# Mutations in a minibinder against YtxJ

The target is the bacillithiol system redox-active protein YtxJ from Bacteroidota.

Target sequence: MFLRRGKGDRDTTAKKLNGGSGSTNPTPWIPLREVSQIQEIKSQSRKSPVVIFKHSTRCSISAMALNRLEREFDQARMGESPIYFLDLISFREVSNQVAEEFEVMHQSPQVLVIKGEECVYDDSHMGINFADLAQQVS

Starting binder sequence: SRLDRILNPQEKREELAELRVLLPKSFQELEEVMEEYEEVLEEIEEEGMTEEGRKDKAFAQLEIVQTIGNIIEVLRRMRSVLNQ

Modelled complex:
């Protein structure tokens, strides 16, 4: 028997992702928590490139990648491109569907850029950096 | 992907310091995911193979593979920085 820890143990990380009040203009993460949002992403990707960042809360490389992305984030270079945050430990089904829908092998951590309903760029592990990502969305 | 082609000596030192911290953490993470895999196998032995058990086993196996991949990537990055 395996019990999910999500019940009764609220993860405060989600509050910080959505509710930053600082003058630093935190990264405007959109939580990706439901499979139905994948169709929304595909629709959005026909208008502007859409970024998906897959994060593992159990992985030090993923924590490093997240820190680097947030530190280097520049809204002007992102334009209208939404940036989604997928907690792949808590939302395994969504993570699996992203890999299947966009035909990209799952990696952890991983960033994807979706244009025209297709993944046109991905990077993973130590390769993830904002400068390369920003070049792909422009 | 693009590589950082040129790091100055200060940047090299900072990158190597970060990688030296990250490498042992990555091995600790491998131990943790292997422990989780053993727990899944014990649960399957006690209750039999269910669909939930099959999914848990597949997930744990994937996590082990990814954690090994992370260790390899850290080592490759260390070599790359040292060869600059």
């Amino acid at each position: 028997m395996f019990l999910r820890r999500g019940k009764g143990d609220r993860d405060t990380t989600a509050k910080k992702l959505n509710g930053g009040s600082g003058s630093t203009n935190p990264t405007p993460w959109i939580p990706l928590r439901e499979v139905s949002q994948i169709q929304e992403i595909k629709s959005q990707s026909r208008k502007s490139p859409v970024v998906i960042f897959k994060h593992s809360t159990r992985c030090s490389i993923s924590a490093m990648a997240l820190n680097r992305l947030e530190r280097e984030f520049d809204q002007a270079r992102m334009g209208e491109s939404p940036i989604y945050f997928l907690d792949l430990i808590s939302f395994r089904e969504v993570s699996n569907q992203v890999a299947e829908e966009f035909e990209v092998m799952h990696q952890s951590p991983q960033v994807l850029v979706i244009k025209g309903e297709e993944c046109v760029y991905d990077d993973s592990h130590m390769g993830i950096n904002f400068a390369d990502l920003a070049q792909q969305v422009s | 992907s693009r590589l950082d082609r040129i790091l100055n000596p200060q940047e090299k030192r900072e990158e190597l310091a970060e990688l030296r911290v990250l490498l042992p953490k990555s091995f600790q993470e491998l131990e943790e995911v292997m422990e989780e895999y053993e727990e899944v196998l014990e649960e399957i032995e006690e209750e039999g193979m269910t669909e939930e058990g099959r999914k848990d086993k597949a997930f744990a196996q994937l996590e082990i593979v990814q954690t090994i991949g992370n260790i390899i990537e850290v080592l490759r990055r260390m070599r790359s920085v040292l060869n600059q």

All structures and effects on binding described here are computed estimates, not measurements.

## V33R

The V33R mutant is predicted to bind far more strongly than the starting design. Val33, on binder helix 1, has no lasting contact with the target, whereas the longer arginine lies against target Arg58. The two positive charges should repel, but arginines can stack their flat guanidinium groups, and nearby binder Glu36 may offset the charge. Binder Arg2 and Leu3 also settle against target Asn129 and Met126, respectively. Added packing plausibly explains the gain, and V33R becomes the baseline, the design on which further mutations are made.

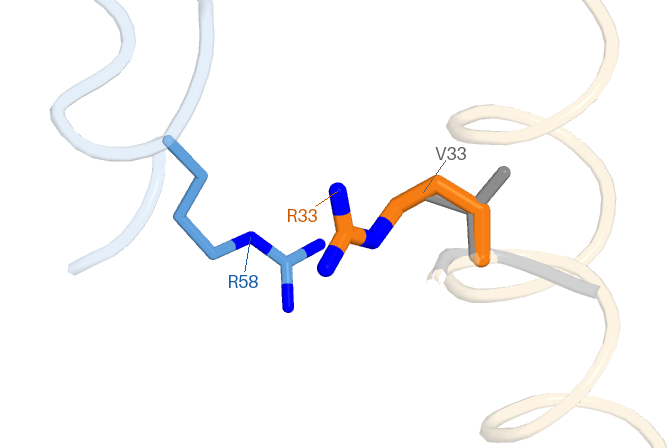
V33R beside target Arg58, with the old side chain in gray, the new one in orange and the target in blue. In every panel, a dashed line is a polar contact in that particular model; the text goes by what most predictions agree on, which may be fewer bonds.

## N70S

The modelled N70S complex holds together about as tightly as the baseline. Asn70, on binder helix 2, rests on target Ile61 and hydrogen-bonds to target His125. The shorter serine keeps the packing but gives up the bond, which suggests that this bond contributes little here. Asn70 is retained.

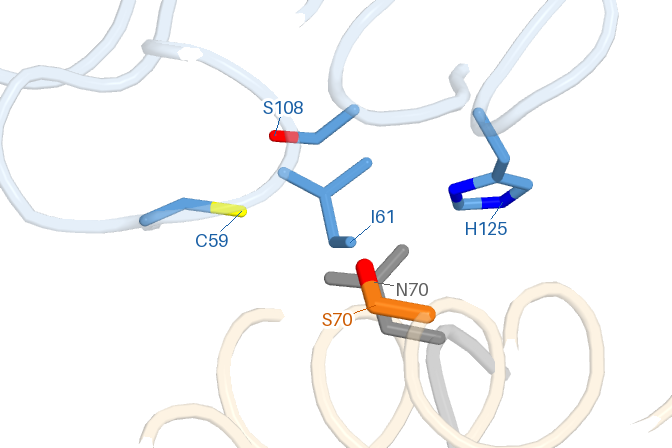
N70S among target Cys59, Ile61, Ser108 and His125.

## S1T

With S1T introduced, predicted affinity holds roughly steady. Ser1, in the binder's N-terminal loop, has a backbone hydrogen bond to target Asp132, while threonine finds no regular partner. Binder Leu3 leaves target Met126 as binder Glu73 and Arg77 come against it, so losses and gains may cancel. The baseline stands.

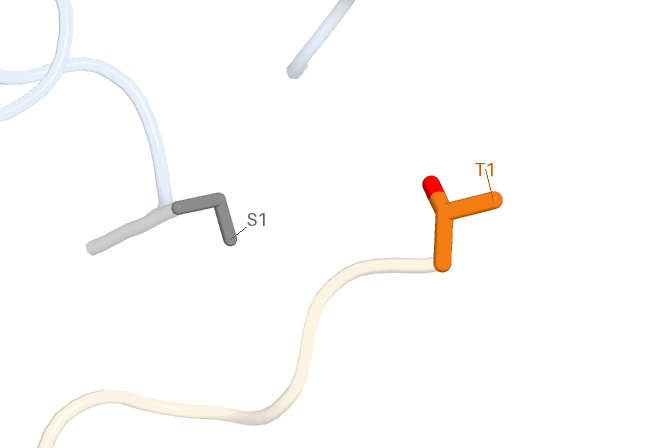
S1T, with the old binder superimposed on the new pose and no target residue close enough to draw.

## S1H

When S1H is modelled, the stability of the complex is essentially unaffected. Histidine only grazes target Asp122 and Asp123, and the bond to target Asp132 disappears. Binder Arg2 and Leu3 lose packing, while binder Arg77 meets target Met126. The terminus seems able to rearrange at little cost, and Ser1 stays.

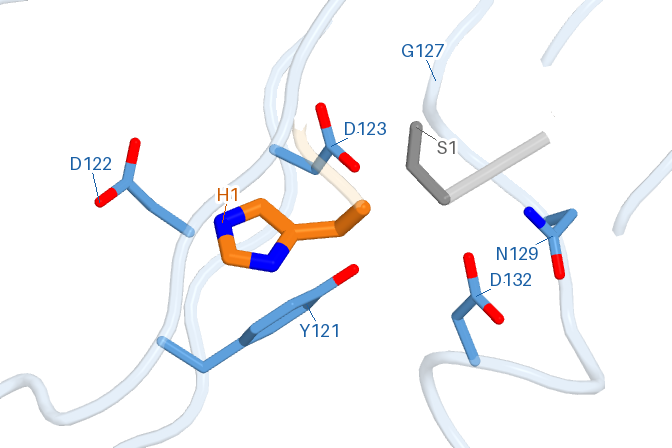
S1H with nearby target residues, including Asp122, Asp123 and Asp132.

## L22R

Against YtxJ, L22R makes for a far worse predicted binder. Leu22, on binder helix 1, nestles against target Ser60, Ile61 and Met126, a largely nonpolar patch well suited to leucine. The mutant cannot be placed reliably on the target, so its contacts are unknown. A likely cause is that arginine must shed water from its charged group to enter a site with no compensating charge. The baseline keeps Leu22.

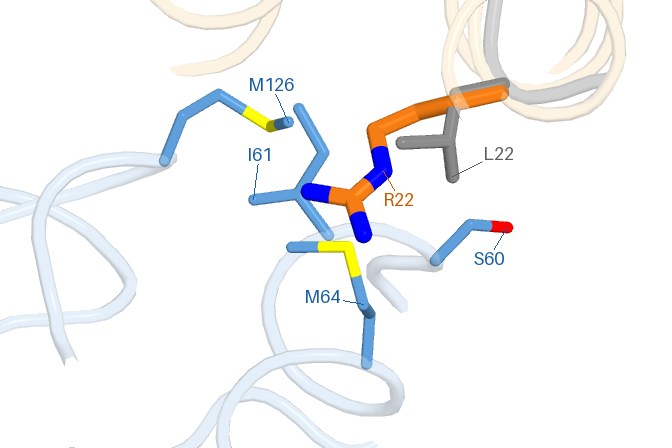
L22R superimposed on the earlier design's pose, with target Ser60, Ile61, Met64 and Met126.

## Q66S

The Q66S mutant outperforms the baseline in the predictions. Gln66, on binder helix 2, lies along the target loop from His106 to Ser108 and hydrogen-bonds to the backbone of both those residues. Serine keeps the bond to Ser108 and stays against target Gln107, now hydrogen-bonding to it as well.

Nearby, binder Phe59 gains packing with target Leu88, binder Leu62 meets target Met105, and binder Glu63 bonds to target His106. The smaller side chain may let the helix seat better, although binder Arg2 and Leu3 lose contacts. Q66S joins V33R in the baseline.

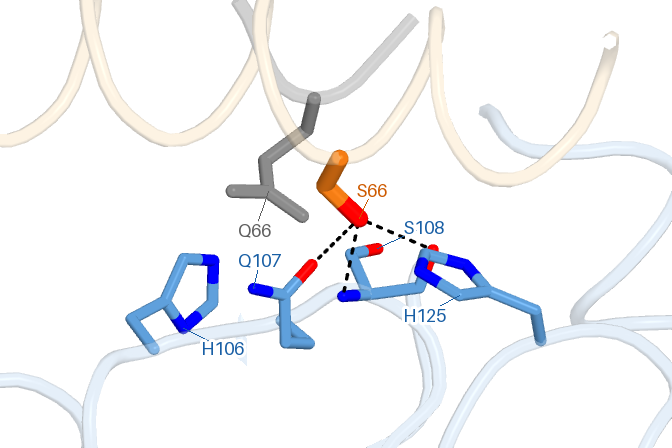
Q66S beside target His106, Gln107, Ser108 and His125.

## E73S

The E73S mutant is expected to show stronger binding than the baseline. Glu73, on binder helix 2, leans on target His125 and Met126 without forming a salt bridge. Serine stays against Met126 and hydrogen-bonds to its backbone, while binder Val74 reaches target Ile61. Binder Leu19 and Phe59 lose their respective contacts with target Met126 and Leu88. Replacing a long, unpaired acid with a short hydroxyl side chain probably allows a closer local fit. E73S is carried forward.

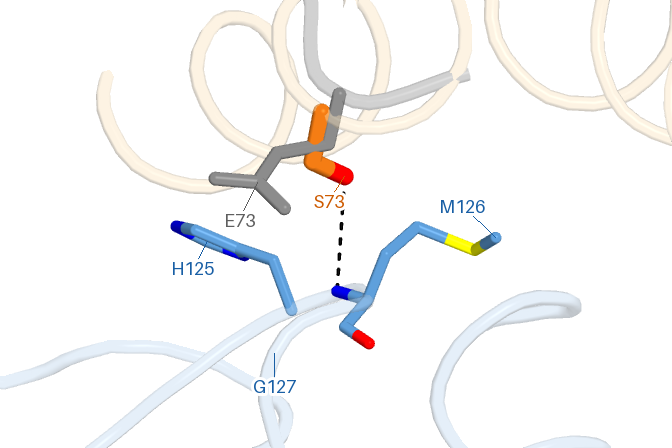
E73S beside target His125, Met126 and Gly127.

## S1L

The S1L complex is computed to be about as tight as the baseline. In this background, binder Ser1 only brushes target Asn129 and Asp132, and leucine makes no persistent contact. A hydrophobic side chain generally helps only if it finds a surface to cover, and this one apparently does not. The mutation is not kept.

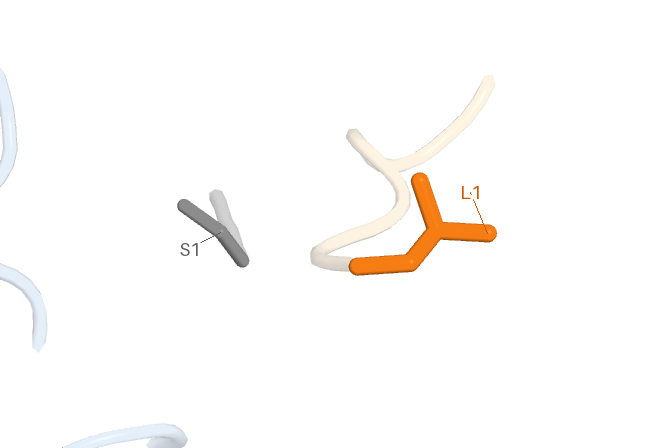
S1L, with the old binder overlaid on the new pose and no target residue within drawing range.

## E29Y

With E29Y introduced, predicted affinity falls sharply. Glu29, on binder helix 1, sits against target Cys59 and hydrogen-bonds to both the backbone and the side chain of target Ser60. Tyrosine instead bonds to target Ser56 and lies against target Arg58 and Cys59.

The disturbance spreads along the helix: binder Leu22 parts from target Ile61, and binder Glu15 and Glu18 lose their salt bridges to target Arg68. A carboxylate can accept several hydrogen bonds in a compact space, and the bulky ring probably cannot anchor the helix in the same way. Glu29 stays.

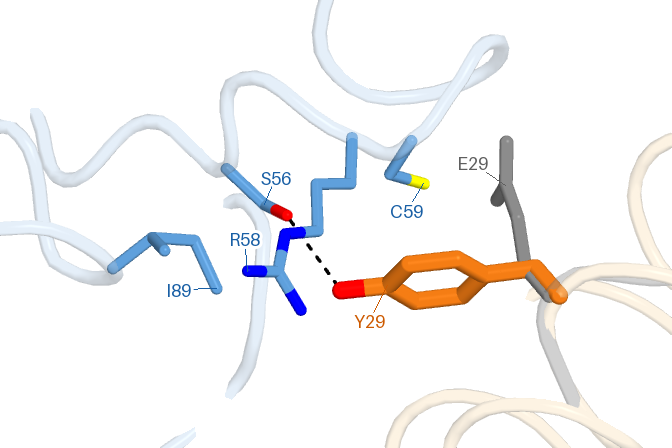
E29Y with target Ser56, Arg58, Cys59 and Ile89, the old binder overlaid on the new pose.

## L3K

Modelling L3K leaves the complex about as stable as before. Leu3, in the binder's N-terminal loop, touches target Met126 and Gly127 in the current baseline. Lysine has no settled contact, but binder Leu19 now meets Met126 and may compensate. A charge on a loose terminus can presumably remain in water. Leu3 is retained.

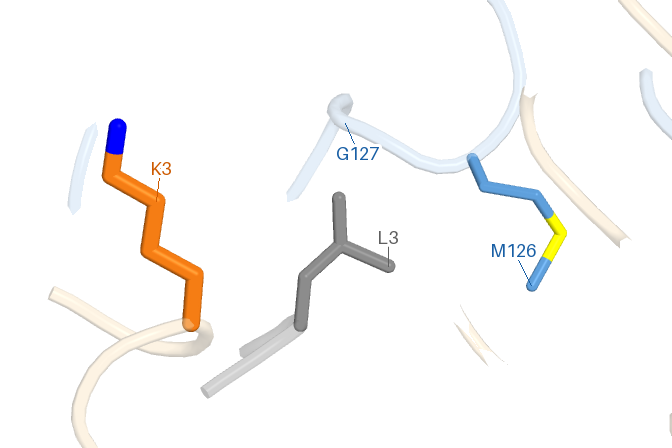
L3K near target Met126 and Gly127.

## S66Q

The reversion S66Q makes for an essentially unchanged binder in the predictions. Glutamine gives up serine's hydrogen bond to target Gln107, and bonds to target His125 and the backbone of target His106 and Ser108. Binder Leu62 and Glu63 lose their hold on His106, while binder Leu22 and Phe59 gain packing.

Serine is favored over glutamine before E73S is introduced, but the two are comparable afterward. The value of a mutation can thus depend on the surrounding sequence. The baseline keeps Ser66.

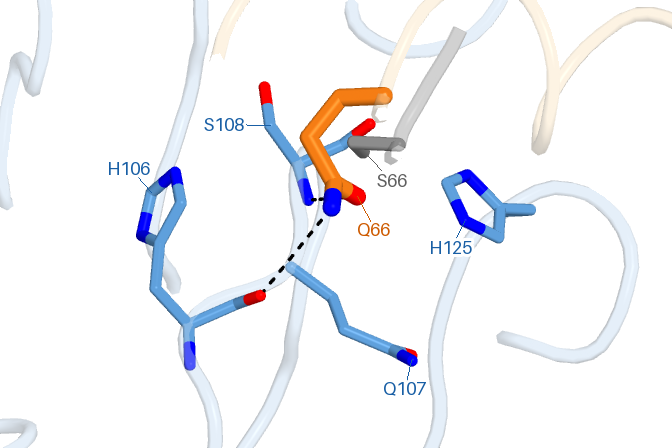
S66Q beside target His106, Gln107, Ser108 and His125.

## E36D

The E36D mutant is predicted to perform like the baseline. Glu36, on binder helix 1, forms a salt bridge with target Arg58, and aspartate preserves it despite being one methylene shorter. Binder Phe59 adds contacts with target Leu88 and His106 without evident benefit. Either acid appears to serve, and Glu36 remains.

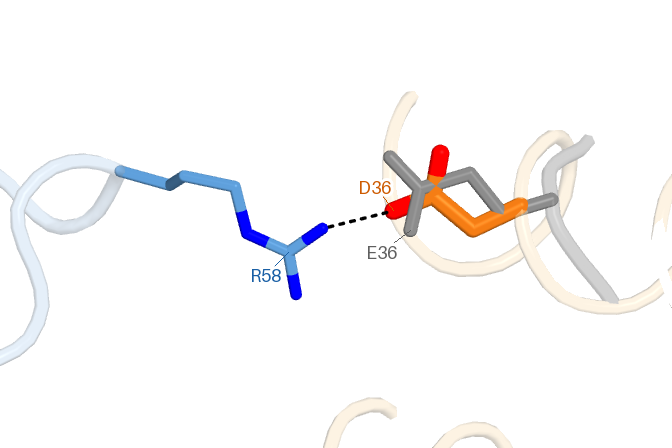
E36D beside target Arg58.

## S1R

The S1R mutant is expected to bind on par with the baseline. Binder Ser1 skims target Asn129 and Asp132, and arginine makes similarly faint contact with target Tyr121 and Asp132. No salt bridge forms despite the opposite charges, perhaps because the terminus is too mobile. The baseline is unchanged.

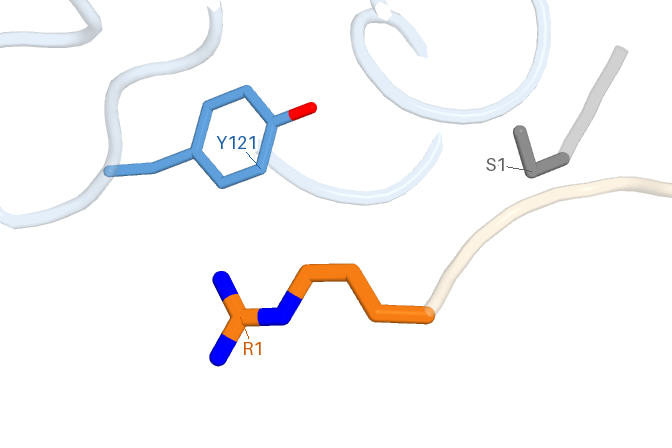
S1R near target Tyr121, with the old binder superimposed on the new pose.

## S1N

The predicted S1N complex is about as tight as the baseline. Asparagine, like the serine it replaces, makes only glancing contact with target Asn129 and Asp132. Exchanging small polar groups at the edge of the interface seems to matter little, and Ser1 is kept.

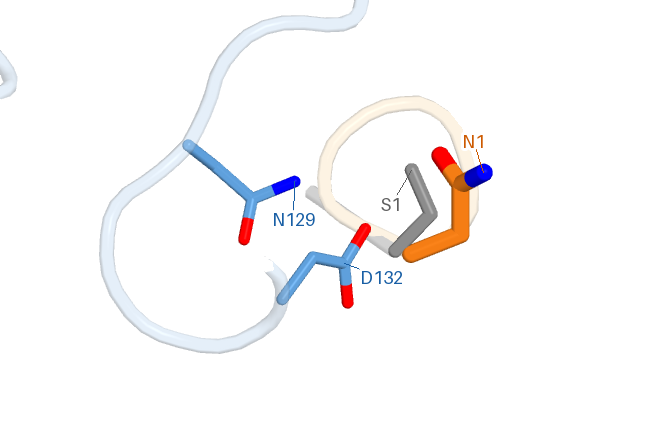
S1N near target Asn129 and Asp132.

## E52Y

With E52Y introduced, computed affinity stays about level. Position 52 lies on binder helix 2, where neither glutamate nor tyrosine consistently engages the target. This probably explains why a large change in size and charge has so little effect. Glu52 stays.

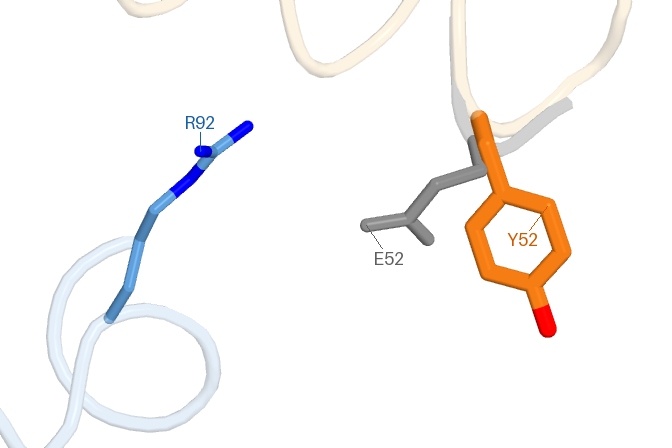
E52Y with target Arg92.

## S73Y

When S73Y is modelled, the complex is destabilized. Tyrosine lies against target His125 and Met126 but lacks serine's hydrogen bond to the Met126 backbone. Binder Val74 leaves target Ile61 and binder Glu15 loses its salt bridge to target Arg68, although binder Leu19 and Phe59 regain packing. The pattern largely resembles that with glutamate at position 73, suggesting that larger side chains, charged or not, hold this part of helix 2 away from the target. Ser73 is retained.

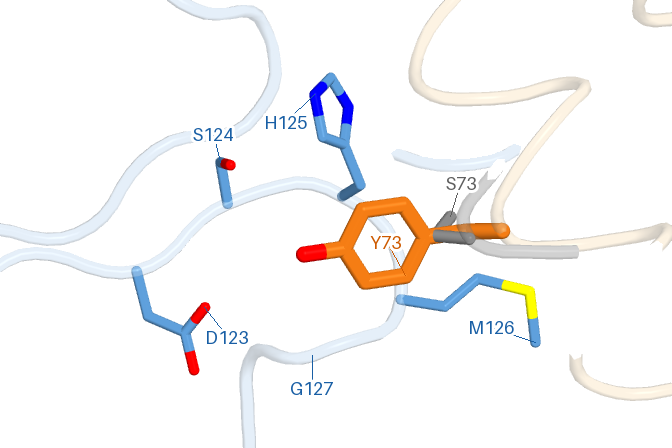
S73Y beside the target segment from Asp123 to Gly127.

## E18R

E18R makes for a binder with much the same predicted affinity. Glu18, on binder helix 1, pairs with target Arg68, whereas arginine has no stable partner. The salt bridge from binder Glu15 to Arg68 also disappears, and binder Leu19 meets target Met126. These bridges seem dispensable, perhaps because water competes for the charges, so their loss alone is unlikely to explain E29Y or S73Y. Glu18 stays.

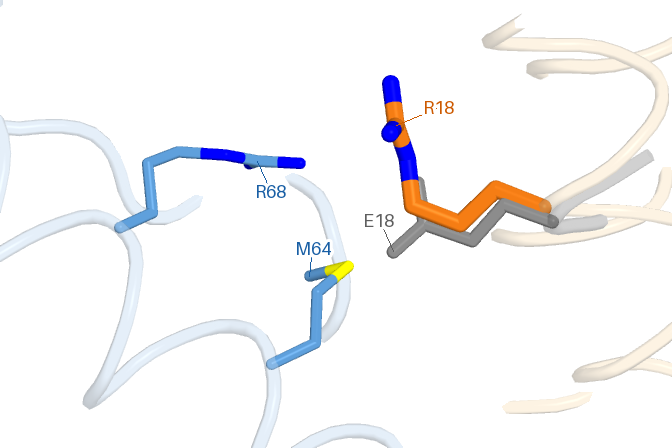
E18R near target Met64 and Arg68.

## V33R, Q66S and E73S together

The best design in the series carries V33R, Q66S and E73S. Its interface is modelled with confidence, and it is predicted to bind far better than the starting design.

Final binder sequence: SRLDRILNPQEKREELAELRVLLPKSFQELEERMEEYEEVLEEIEEEGMTEEGRKDKAFAQLEIVSTIGNIISVLRRMRSVLNQ

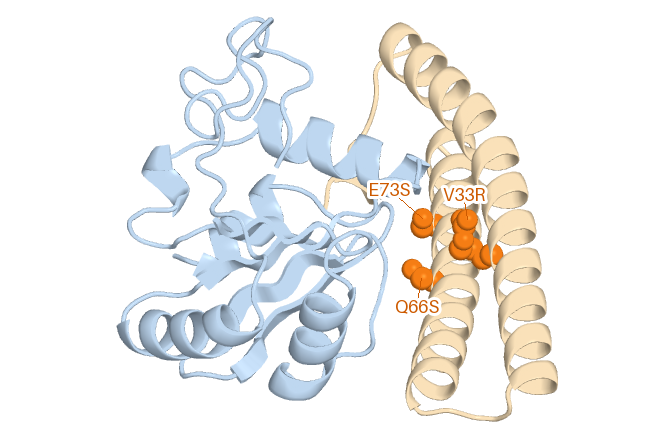
The whole final complex, with the target in pale blue, the binder in pale orange and side chains that differ from the start as orange spheres.

## What YtxJ wants from a binder

On binder helix 1, the predictions favor a nonpolar leucine at position 22 against target Ser60 and Ile61, and a glutamate at 29 that hydrogen-bonds to Ser60. Around target Arg58, they strongly prefer arginine to valine at binder position 33, despite the like charges, and accept either acid at 36.

On binder helix 2, they favor a small hydrogen-bonding side chain at 73, where serine reaches the backbone of target Met126. Binder position 66 suits a polar residue that bonds to the target loop from His106 to Ser108, with serine and glutamine comparable once binder Ser73 is present.

The substitutions tried at binder positions 1, 3, 18, 52 and 70 make little predicted difference. The ones to avoid are arginine in the nonpolar site at 22, and tyrosine at 29 or 73, where the ring replaces a side chain that hydrogen-bonds to the target's backbone.